Designing an antibody Fv against a Rhizobium protein

How can antibody loops grip a surface that mixes charged side chains, exposed backbone and aromatic rings? Charges need partners, backbone needs well-aimed hydrogen bonds, and rings favor close packing. The target is a Rhizobium protein annotated as a glycine/D-amino acid oxidase-like deaminating enzyme, possibly just one domain of it.

Target sequence: MALHLWTKPVTVEARATGGRIRIPSPDRALEYMMNEWPTLEEGQAYKEAKQAMLDAAEGNIDPESARQAFIAALEEGEVYVFDK

Starting Fv: VH: EVQLQESGPSLVKPSQTLSLTCSVTGDSIDRENWSWIRKFPGNKLEYMGYIHYTGSTYYHPSLKSRISITRDTSKNQYYLQLNSVTTEDTATYYCASEDEQVWGAGTTVTVSS VL: DIVLTQSPATLSVTPGDSVSLSCRASQSITDNLHWYQQKSHESPRLLIKYVDELASGIPSRFSGSGSGTDFTLSINSVETEDFGMYFCQQDYDRLWTFGGGTKLEIK

The two are predicted to dock like this:
């Protein structure tokens, strides 16, 4: 899987500690979504972002479009995003 | 760009309540997290607490019984209230934007008889 | 509380010298370590976020390194405007903590 870093990482609030988690790439975003997602339900934005992260890994989506899809999923899941 | 300005009294007597206002421009206060931080004589910094964009508040445990942070979104201001002050509360008080990590100019408060 | 210990407490240098300031955490804080500068009569200014990312407008003579518990702020060729206080700060937890500071002063 090719390493694709976002020019601007997505930084989110950790539910347990309230600290900051820096997510620099679609691969790390997918890992976060699969392992640390704070809700049990997968809404529409979540599903679209998951696909967008997979598409970014294959070079099939613009990196910034993938970043925005991830932010939309975070907002749907009520995860606070620092410095969008 | 976010700008913050503290205001309030410069002198407070022991056992009284210290009340400070932070006026915010350049952003809406209900979209970010906003904190109060103080600097004691001797250059020690203490994070006092913050108000989350949802309205929830979180305070340093040593201050939890005496501190209140509130906001008024219609005025784009947030506030610090510190009850039962002593001379050990003498400090420069700063408000800060947590997202942008930008601080206000600070206001010095002396607690003295 | 996560304790941040800064050393030395004071560095006396001549402009043009290069210096390093240390910050140690009482537990691993991953890369959640930031550096601030505070000059006399000014508010603190963010210099470096997340160990090694220069904040907007900060000169490249400032750099940061470290991970986990041990962190360093380096200033290559100190300039006269660099004198003042330097603080490290962690946001691994929602309640931030700060180091005790290092004073950078002219020799």
């Amino acid at each position: 899987m090719a390493l694709h870093l976002w020019t601007k990482p997505v930084t989110v609030e950790a539910r347990a500690t309230g600290g900051r988690i820096r997510i620099p790439s679609p691969d790390r975003a997918l890992e976060y979504m699969m392992n640390e997602w704070p809700t049990l339900e997968e809404g529409q934005a979540y599903k679209e972002a998951k696909q967008a992260m997979l598409d970014a890994a294959e070079g099939n989506i613009d990196p910034e479009s993938a970043r925005q899809a991830f932010i939309a999923a975070l907002e749907e899941g009520e995860v606070y995003v620092f410095d969008k | 760009e976010v700008q913050l300005q503290e205001s309030g009294p410069s002198l407070v007597k022991p056992s009284q309540t210290l009340s400070l206002t932070c006026s915010v421009t350049g952003d809406s206060i209900d979209r970010e997290n906003w904190s109060w931080i103080r600097k004691f004589p001797g250059n020690k910094l203490e994070y006092m607490g913050y108000i989350h964009y949802t309205g929830s508040t979180y305070y340093h445990p040593s201050l939890k019984s005496r501190i209140s942070i509130t906001r008024d979104t219609s005025k784009n201001q947030y506030y610090l209230q510190l009850n039962s002050v002593t001379t050990e509360d003498t400090a420069t008080y700063y408000c800060a934007s947590e997202d942008e990590q930008v601080w206000g100019a600070g206001t010095t408060v002396t607690v003295s008889s | 509380d996560i304790v941040l210990t800064q050393s030395p407490a004071t560095l006396s240098v001549t402009p043009g010298d290069s210096v390093s300031l240390s910050c140690r955490a009482s537990q691993s804080i991953t890369d959640n370590l930031h550096w601030y500068q505070q000059k006399s009569h000014e508010s603190p200014r963010l210099l470096i976020k997340y160990v090694d990312e220069l904040a907007s407008g900060i000169p490249s003579r400032f750099s940061g390194s470290g991970s986990g518990t041990d962190f360093t702020l380096s200033i290559n060729s100190v300039e006269t405007e660099d004198f003042g206080m330097y603080f490290c700060q962690q946001d691994y937890d929602r309640l931030w903590t700060f180091g005790g500071g290092t004073k950078l002063e002219i020799k």

The site comprises strands bearing Glu13 and Gly18 through Arg22, and loops bearing Arg15 through Thr17, Tyr80 and Phe82. Binder residues are marked heavy or light and numbered sequentially along each chain. All structures and binding effects here are computed, not measured. Each mutant is built from the current lead, initially the starting Fv, and compared with it.

1. Problem: Keep, cut or indifferent on heavy Glu98Pro/light Asp91Asn? Solution: Cut; predicted binding worsens. In the lead, both CDR3 residues hydrogen-bond through their backbones to target Arg20, and light Asp91 adds a salt bridge. Asparagine lacks that charge, while proline restricts the backbone and has no amide hydrogen. Either could matter, but the mutant has no reliable pose to inspect.

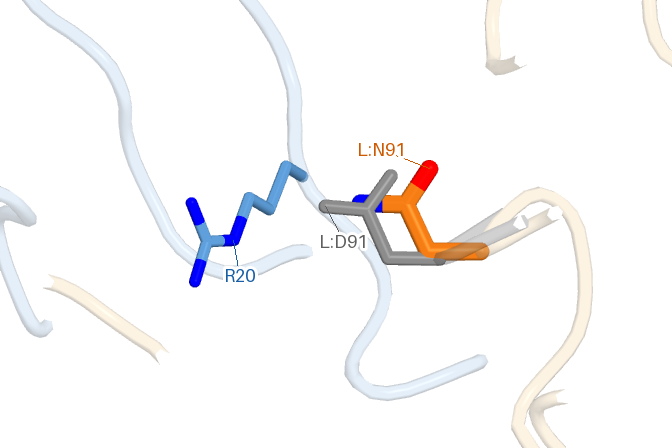
Light Asp91Asn is overlaid on the earlier pose beside target Arg20, with the old side chain gray, the new one orange and the target blue. Throughout, dashed lines are the polar contacts of just the one model drawn; some don't hold up in repeat predictions, and the text doesn't count them.

2. Problem: What happens to binding with heavy His52Tyr/Asp99Tyr? Solution: It probably deteriorates, and the pose becomes uncertain. Heavy His52 in CDR-H2 hydrogen-bonds to target Glu13, while heavy Asp99 in CDR-H3 bonds to Tyr80 and rests against Phe82. Tyrosine may be too bulky to reproduce either arrangement.

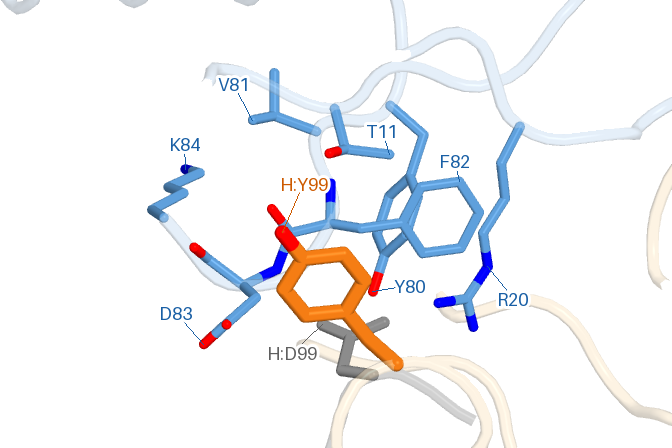
Heavy Asp99Tyr is overlaid on the earlier pose near target Tyr80, Phe82 and Asp83.

3. Problem: Would heavy Gln101Tyr/light Asp31Glu be worth keeping? Solution: Yes, modeled binding improves, and both swaps enter the lead. In CDR-H3, the glutamine only grazes target Arg20, whereas tyrosine hydrogen-bonds to it. Light residue 31 in CDR-L1 gives up its salt bridge to Arg22, so the tyrosine is the likelier source of the gain.

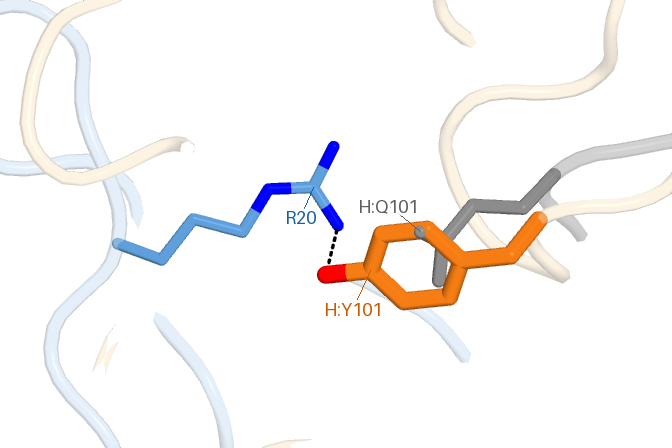
Heavy Gln101Tyr is shown with target Arg20.

4. Problem: True or false: heavy Glu98Leu/light Tyr92Met changes binding very little. Solution: False; predicted binding deteriorates. Heavy Leu98 retains the backbone bond to target Arg20 but loses the salt bridge that glutamate makes in this lead. Light Met92 in CDR-L3 loses the tyrosine's backbone bond to Thr17. Either loss could be responsible.

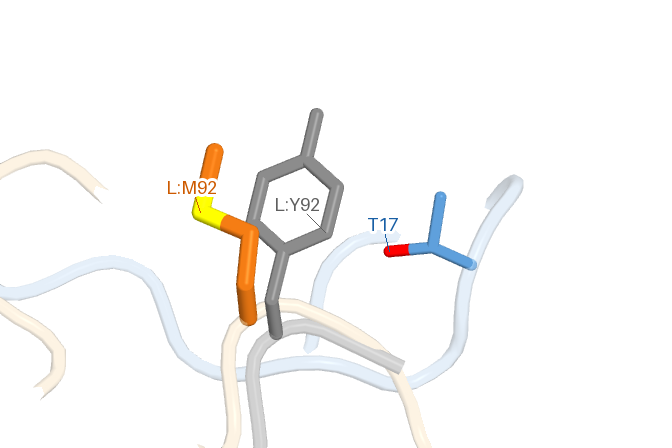
Light Tyr92Met is shown with target Thr17.

5. Problem: Does heavy Asp99Leu/light Tyr92Leu/Arg94Tyr gain or lose affinity? Solution: It loses a great deal of predicted affinity and finds no convincing pose. Leucine cannot make heavy Asp99's side-chain hydrogen bonds to target Tyr80 and the Asp83 backbone. Light Tyr92 and Arg94 both hold Thr17 through their backbones, so separate parts of the interface are disturbed together.

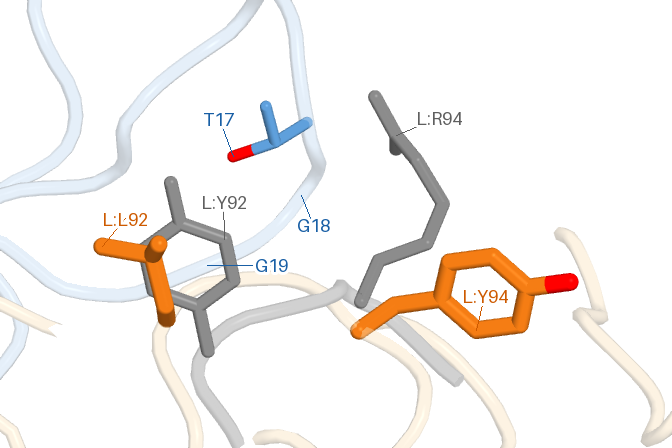
Light Arg94Tyr and Tyr92Leu are shown with target Thr17, Gly18 and Gly19.

6. Problem: Is binding lost with light Asn32Asp/Lys49His/Arg94Tyr? Solution: Yes, modeled binding declines sharply, leaving no trustworthy pose. Light Asn32 in CDR-L1 hydrogen-bonds to the backbone of target Arg20, and aspartate cannot replace it as a donor. Framework Lys49 only brushes target Asp83, while light Arg94 lies against Thr17 and Gly18, where a ring may fit poorly.

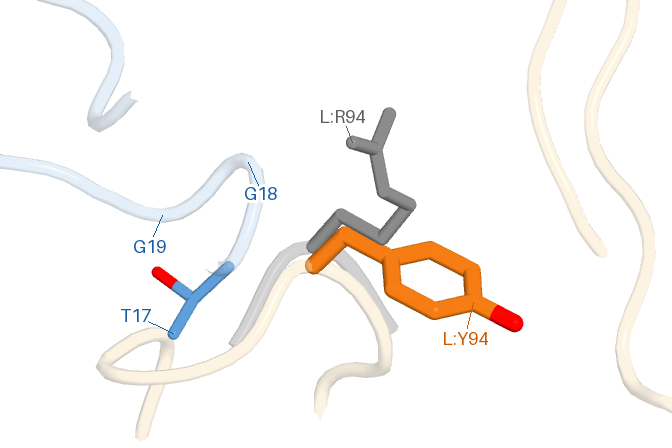
Light Arg94Tyr is overlaid on the earlier pose beside target Thr17, Gly18 and Gly19.

7. Problem: What is the call on heavy Glu32Lys/Asn33Met/light Leu95Tyr? Solution: Keep; predicted binding improves, and all three swaps carry forward. In CDR-H1, methionine packs against target Tyr80 and Phe82, which asparagine scarcely reaches. A flexible, nonpolar chain plausibly suits these rings. Heavy residue 32 still only skims Tyr80, and light residue 95 in CDR-L3 has no stable contact before or after.

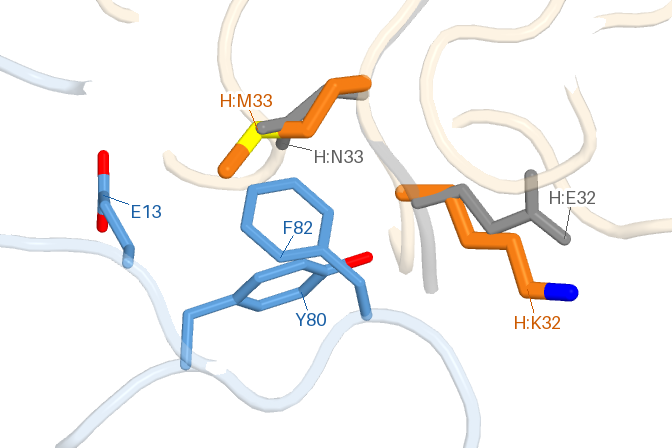
Heavy Asn33Met and Glu32Lys are shown with target Glu13, Tyr80 and Phe82.

8. Problem: How does binding respond to heavy Lys32Gly/Met33Asn/Tyr101Met? Solution: It probably deteriorates. Heavy Asn33 surrenders the packing on target Tyr80 and Phe82, and heavy Met101 loses both the hydrogen bond and the packing on Arg20. Heavy Gly32 gains a backbone bond to Tyr80, which apparently does not compensate.

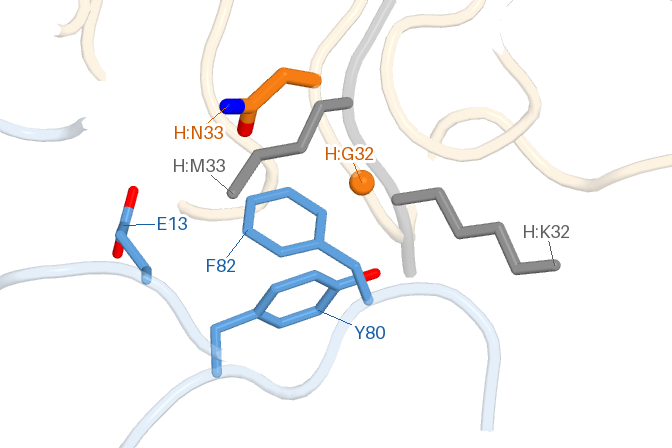
Heavy Met33Asn and Lys32Gly are shown with target Glu13, Tyr80 and Phe82.

9. Problem: Would light Tyr50Ile/Arg94Phe be worth adopting? Solution: No, computed binding falls steeply, and the pose is unresolved. Light Tyr50 in CDR-L2 packs against target Arg22, offering a flat face that isoleucine lacks. Light Arg94 again gives way to a ring beside Thr17 and Gly18. That recurring swap is suspect, though never tested alone.

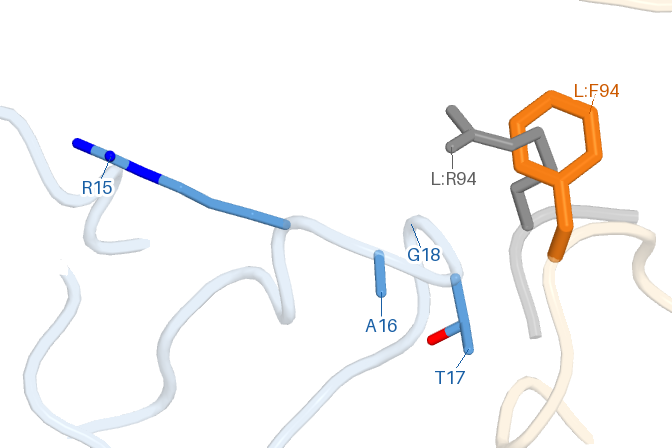
Light Arg94Phe is overlaid on the earlier pose beside target Arg15 through Gly18.

10. Problem: True or false: heavy Ile29Val/Tyr53His leaves binding nearly unchanged. Solution: False; predicted binding improves, and this mutant becomes the lead. Heavy His53 in CDR-H2 packs against target Tyr80, as the tyrosine does. Heavy residue 29 in CDR-H1 makes no lasting contact in either form. The contacts do not explain the gain.

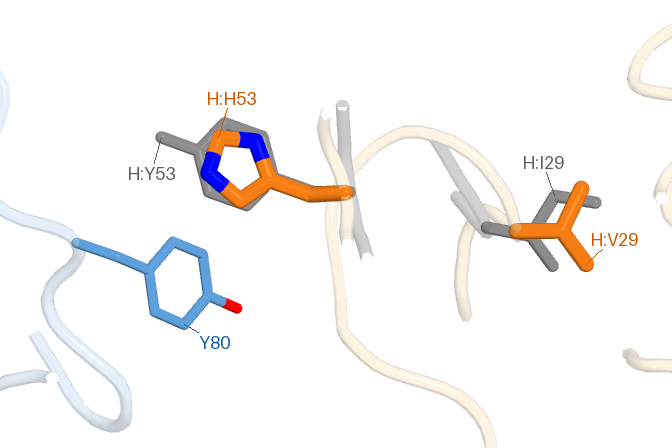
Heavy Tyr53His and Ile29Val are shown with target Tyr80.

11. Problem: Does affinity rise or fall with heavy Tyr50Val/light Asn32Gln? Solution: Modeled affinity falls. Light Gln32 keeps the bond to the target Arg20 backbone and adds packing, while heavy Val50 in CDR-H2 loses a faint contact with Glu13. Light Arg94 trades packing on Thr17 for a salt bridge to Glu13. These mixed changes leave the cause unclear.

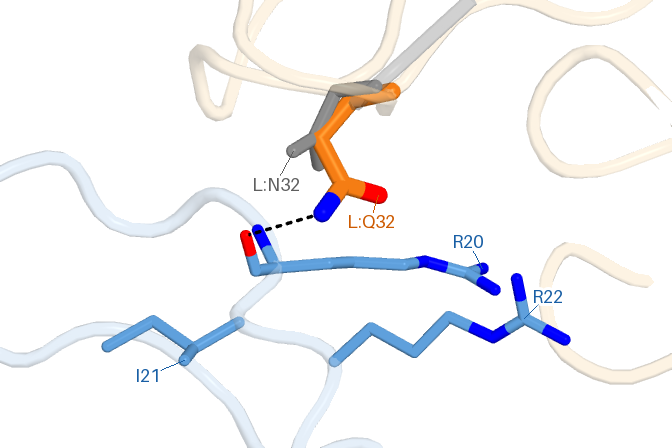
Light Asn32Gln is shown with target Arg20, Ile21 and Arg22.

12. Problem: Does heavy Glu98Leu/light Asp93Leu cost binding? Solution: No, a gain is predicted, and both swaps join the lead. Light Asp93 in CDR-L3 hardly meets the target, but leucine packs against Ile21, and its backbone bonds to Thr17 and Arg20. The interface shifts: light Arg94 loses its packing on Thr17 and Gly18, while heavy Tyr47 and Tyr50 bond to the backbones of Thr17 and Arg15, respectively. Heavy Leu98 forfeits the Arg20 salt bridge, as in mutant 4, which points toward light Leu93 as the helpful swap.

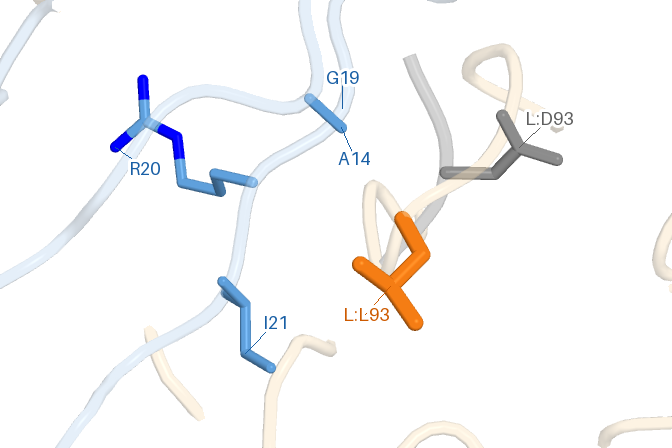
Light Asp93Leu is shown near target Gly19, Arg20 and Ile21, with the old binder overlaid on the new pose.

13. Problem: Keep, cut or indifferent on heavy Met33Ile/Leu98Val? Solution: Cut; predicted binding is far worse. Heavy Ile33 loses the packing on target Tyr80 and Phe82, and heavy Val98 loses the backbone bond to Arg20. Heavy-chain tyrosine contacts along Arg15 to Thr17 also disappear. Both newcomers branch close to the backbone, so shape may matter as much as hydrophobicity.

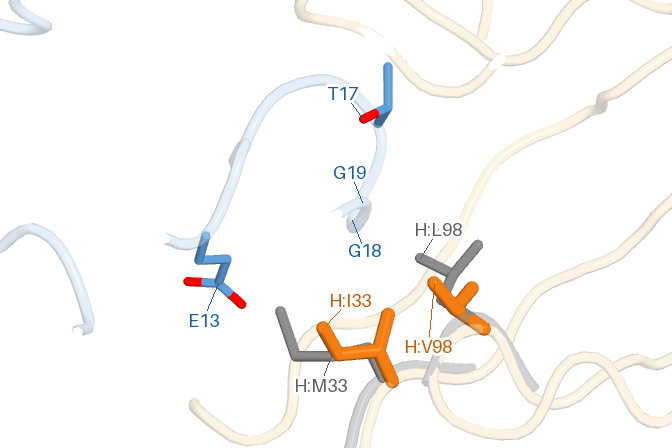
Heavy Met33Ile and Leu98Val are shown with target Glu13 and Thr17 through Gly19, the old binder overlaid on the new pose.

14. Problem: What happens with heavy Tyr50Asn/Tyr58Thr/light Asn32Asp? Solution: Binding probably deteriorates greatly, and no dependable pose emerges. In the lead, these CDR-H2 tyrosines cover target Arg15 through Gly18, a span that small polar side chains are unlikely to match. Light Asp32 again removes a possible donor to the Arg20 backbone.

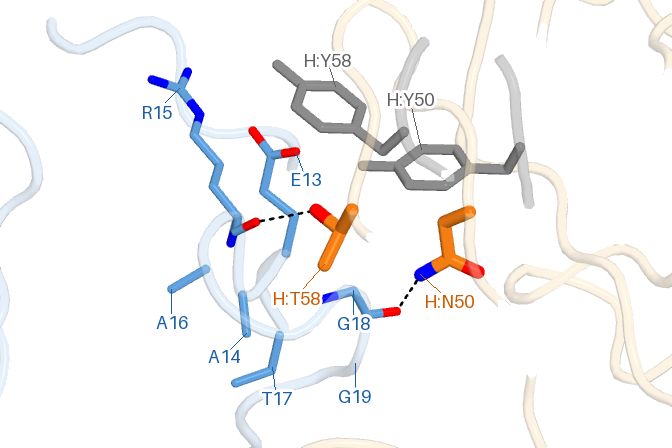
Heavy Tyr50Asn and Tyr58Thr are shown with target Glu13 through Gly19.

15. Problem: Would heavy Lys32Gly/light Leu93Asp be worth keeping? Solution: No, modeled binding declines greatly. Light Asp93 loses the packing on target Ile21 and the backbone bonds to Thr17 and Arg20. Light Arg94 regains its earlier contacts, while heavy Tyr47 and Tyr50 lose their backbone partners. This reversal supports the case for leucine, although heavy Gly32, bonding to Tyr80 as in mutant 8, could share the blame.

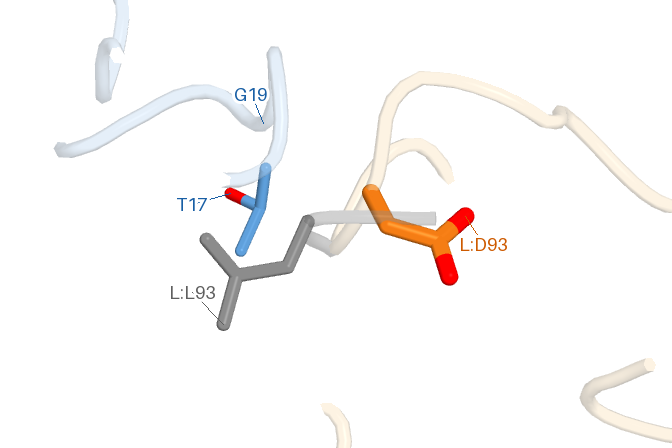
Light Leu93Asp is shown near target Thr17 and Gly19, with the old binder overlaid on the new pose.

The best design is mutant 12, with a confidently modeled interface and far better predicted binding than the start. It carries heavy Ile29Val/Glu32Lys/Asn33Met/Tyr53His/Glu98Leu/Gln101Tyr and light Asp31Glu/Asp93Leu/Leu95Tyr.

Final Fv: VH: EVQLQESGPSLVKPSQTLSLTCSVTGDSVDRKMWSWIRKFPGNKLEYMGYIHHTGSTYYHPSLKSRISITRDTSKNQYYLQLNSVTTEDTATYYCASLDEYVWGAGTTVTVSS VL: DIVLTQSPATLSVTPGDSVSLSCRASQSITENLHWYQQKSHESPRLLIKYVDELASGIPSRFSGSGSGTDFTLSINSVETEDFGMYFCQQDYLRYWTFGGGTKLEIK

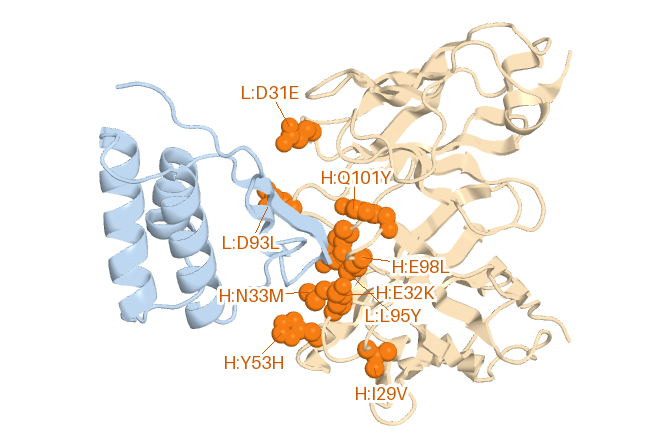
The final complex has the target pale blue, the binder pale orange and side chains that differ from the start as orange spheres.

The predictions favor a binder that surrounds target Arg20, with an acid at light 91, tyrosines at heavy 101 and light 50, and asparagine at light 32 for its backbone. Nearby, light Glu53 pairs with Arg22, and nonpolar light Leu93 covers Ile21. Target Tyr80 and Phe82 suit flexible heavy Met33 and compact, polar heavy Asp99. The stretch from Glu13 to Gly18 suits hydrogen-bonding rings: heavy Tyr47, Tyr50 and His52, with Tyr58 adding packing.

The models argue against branching near the backbone at heavy 33 and 98, shrinking heavy Tyr50 and Tyr58, replacing heavy Asp99 with bulkier residues, acids at light 32 or 93, and rings at light 94. Because every mutant combines swaps, each of these preferences remains an inference.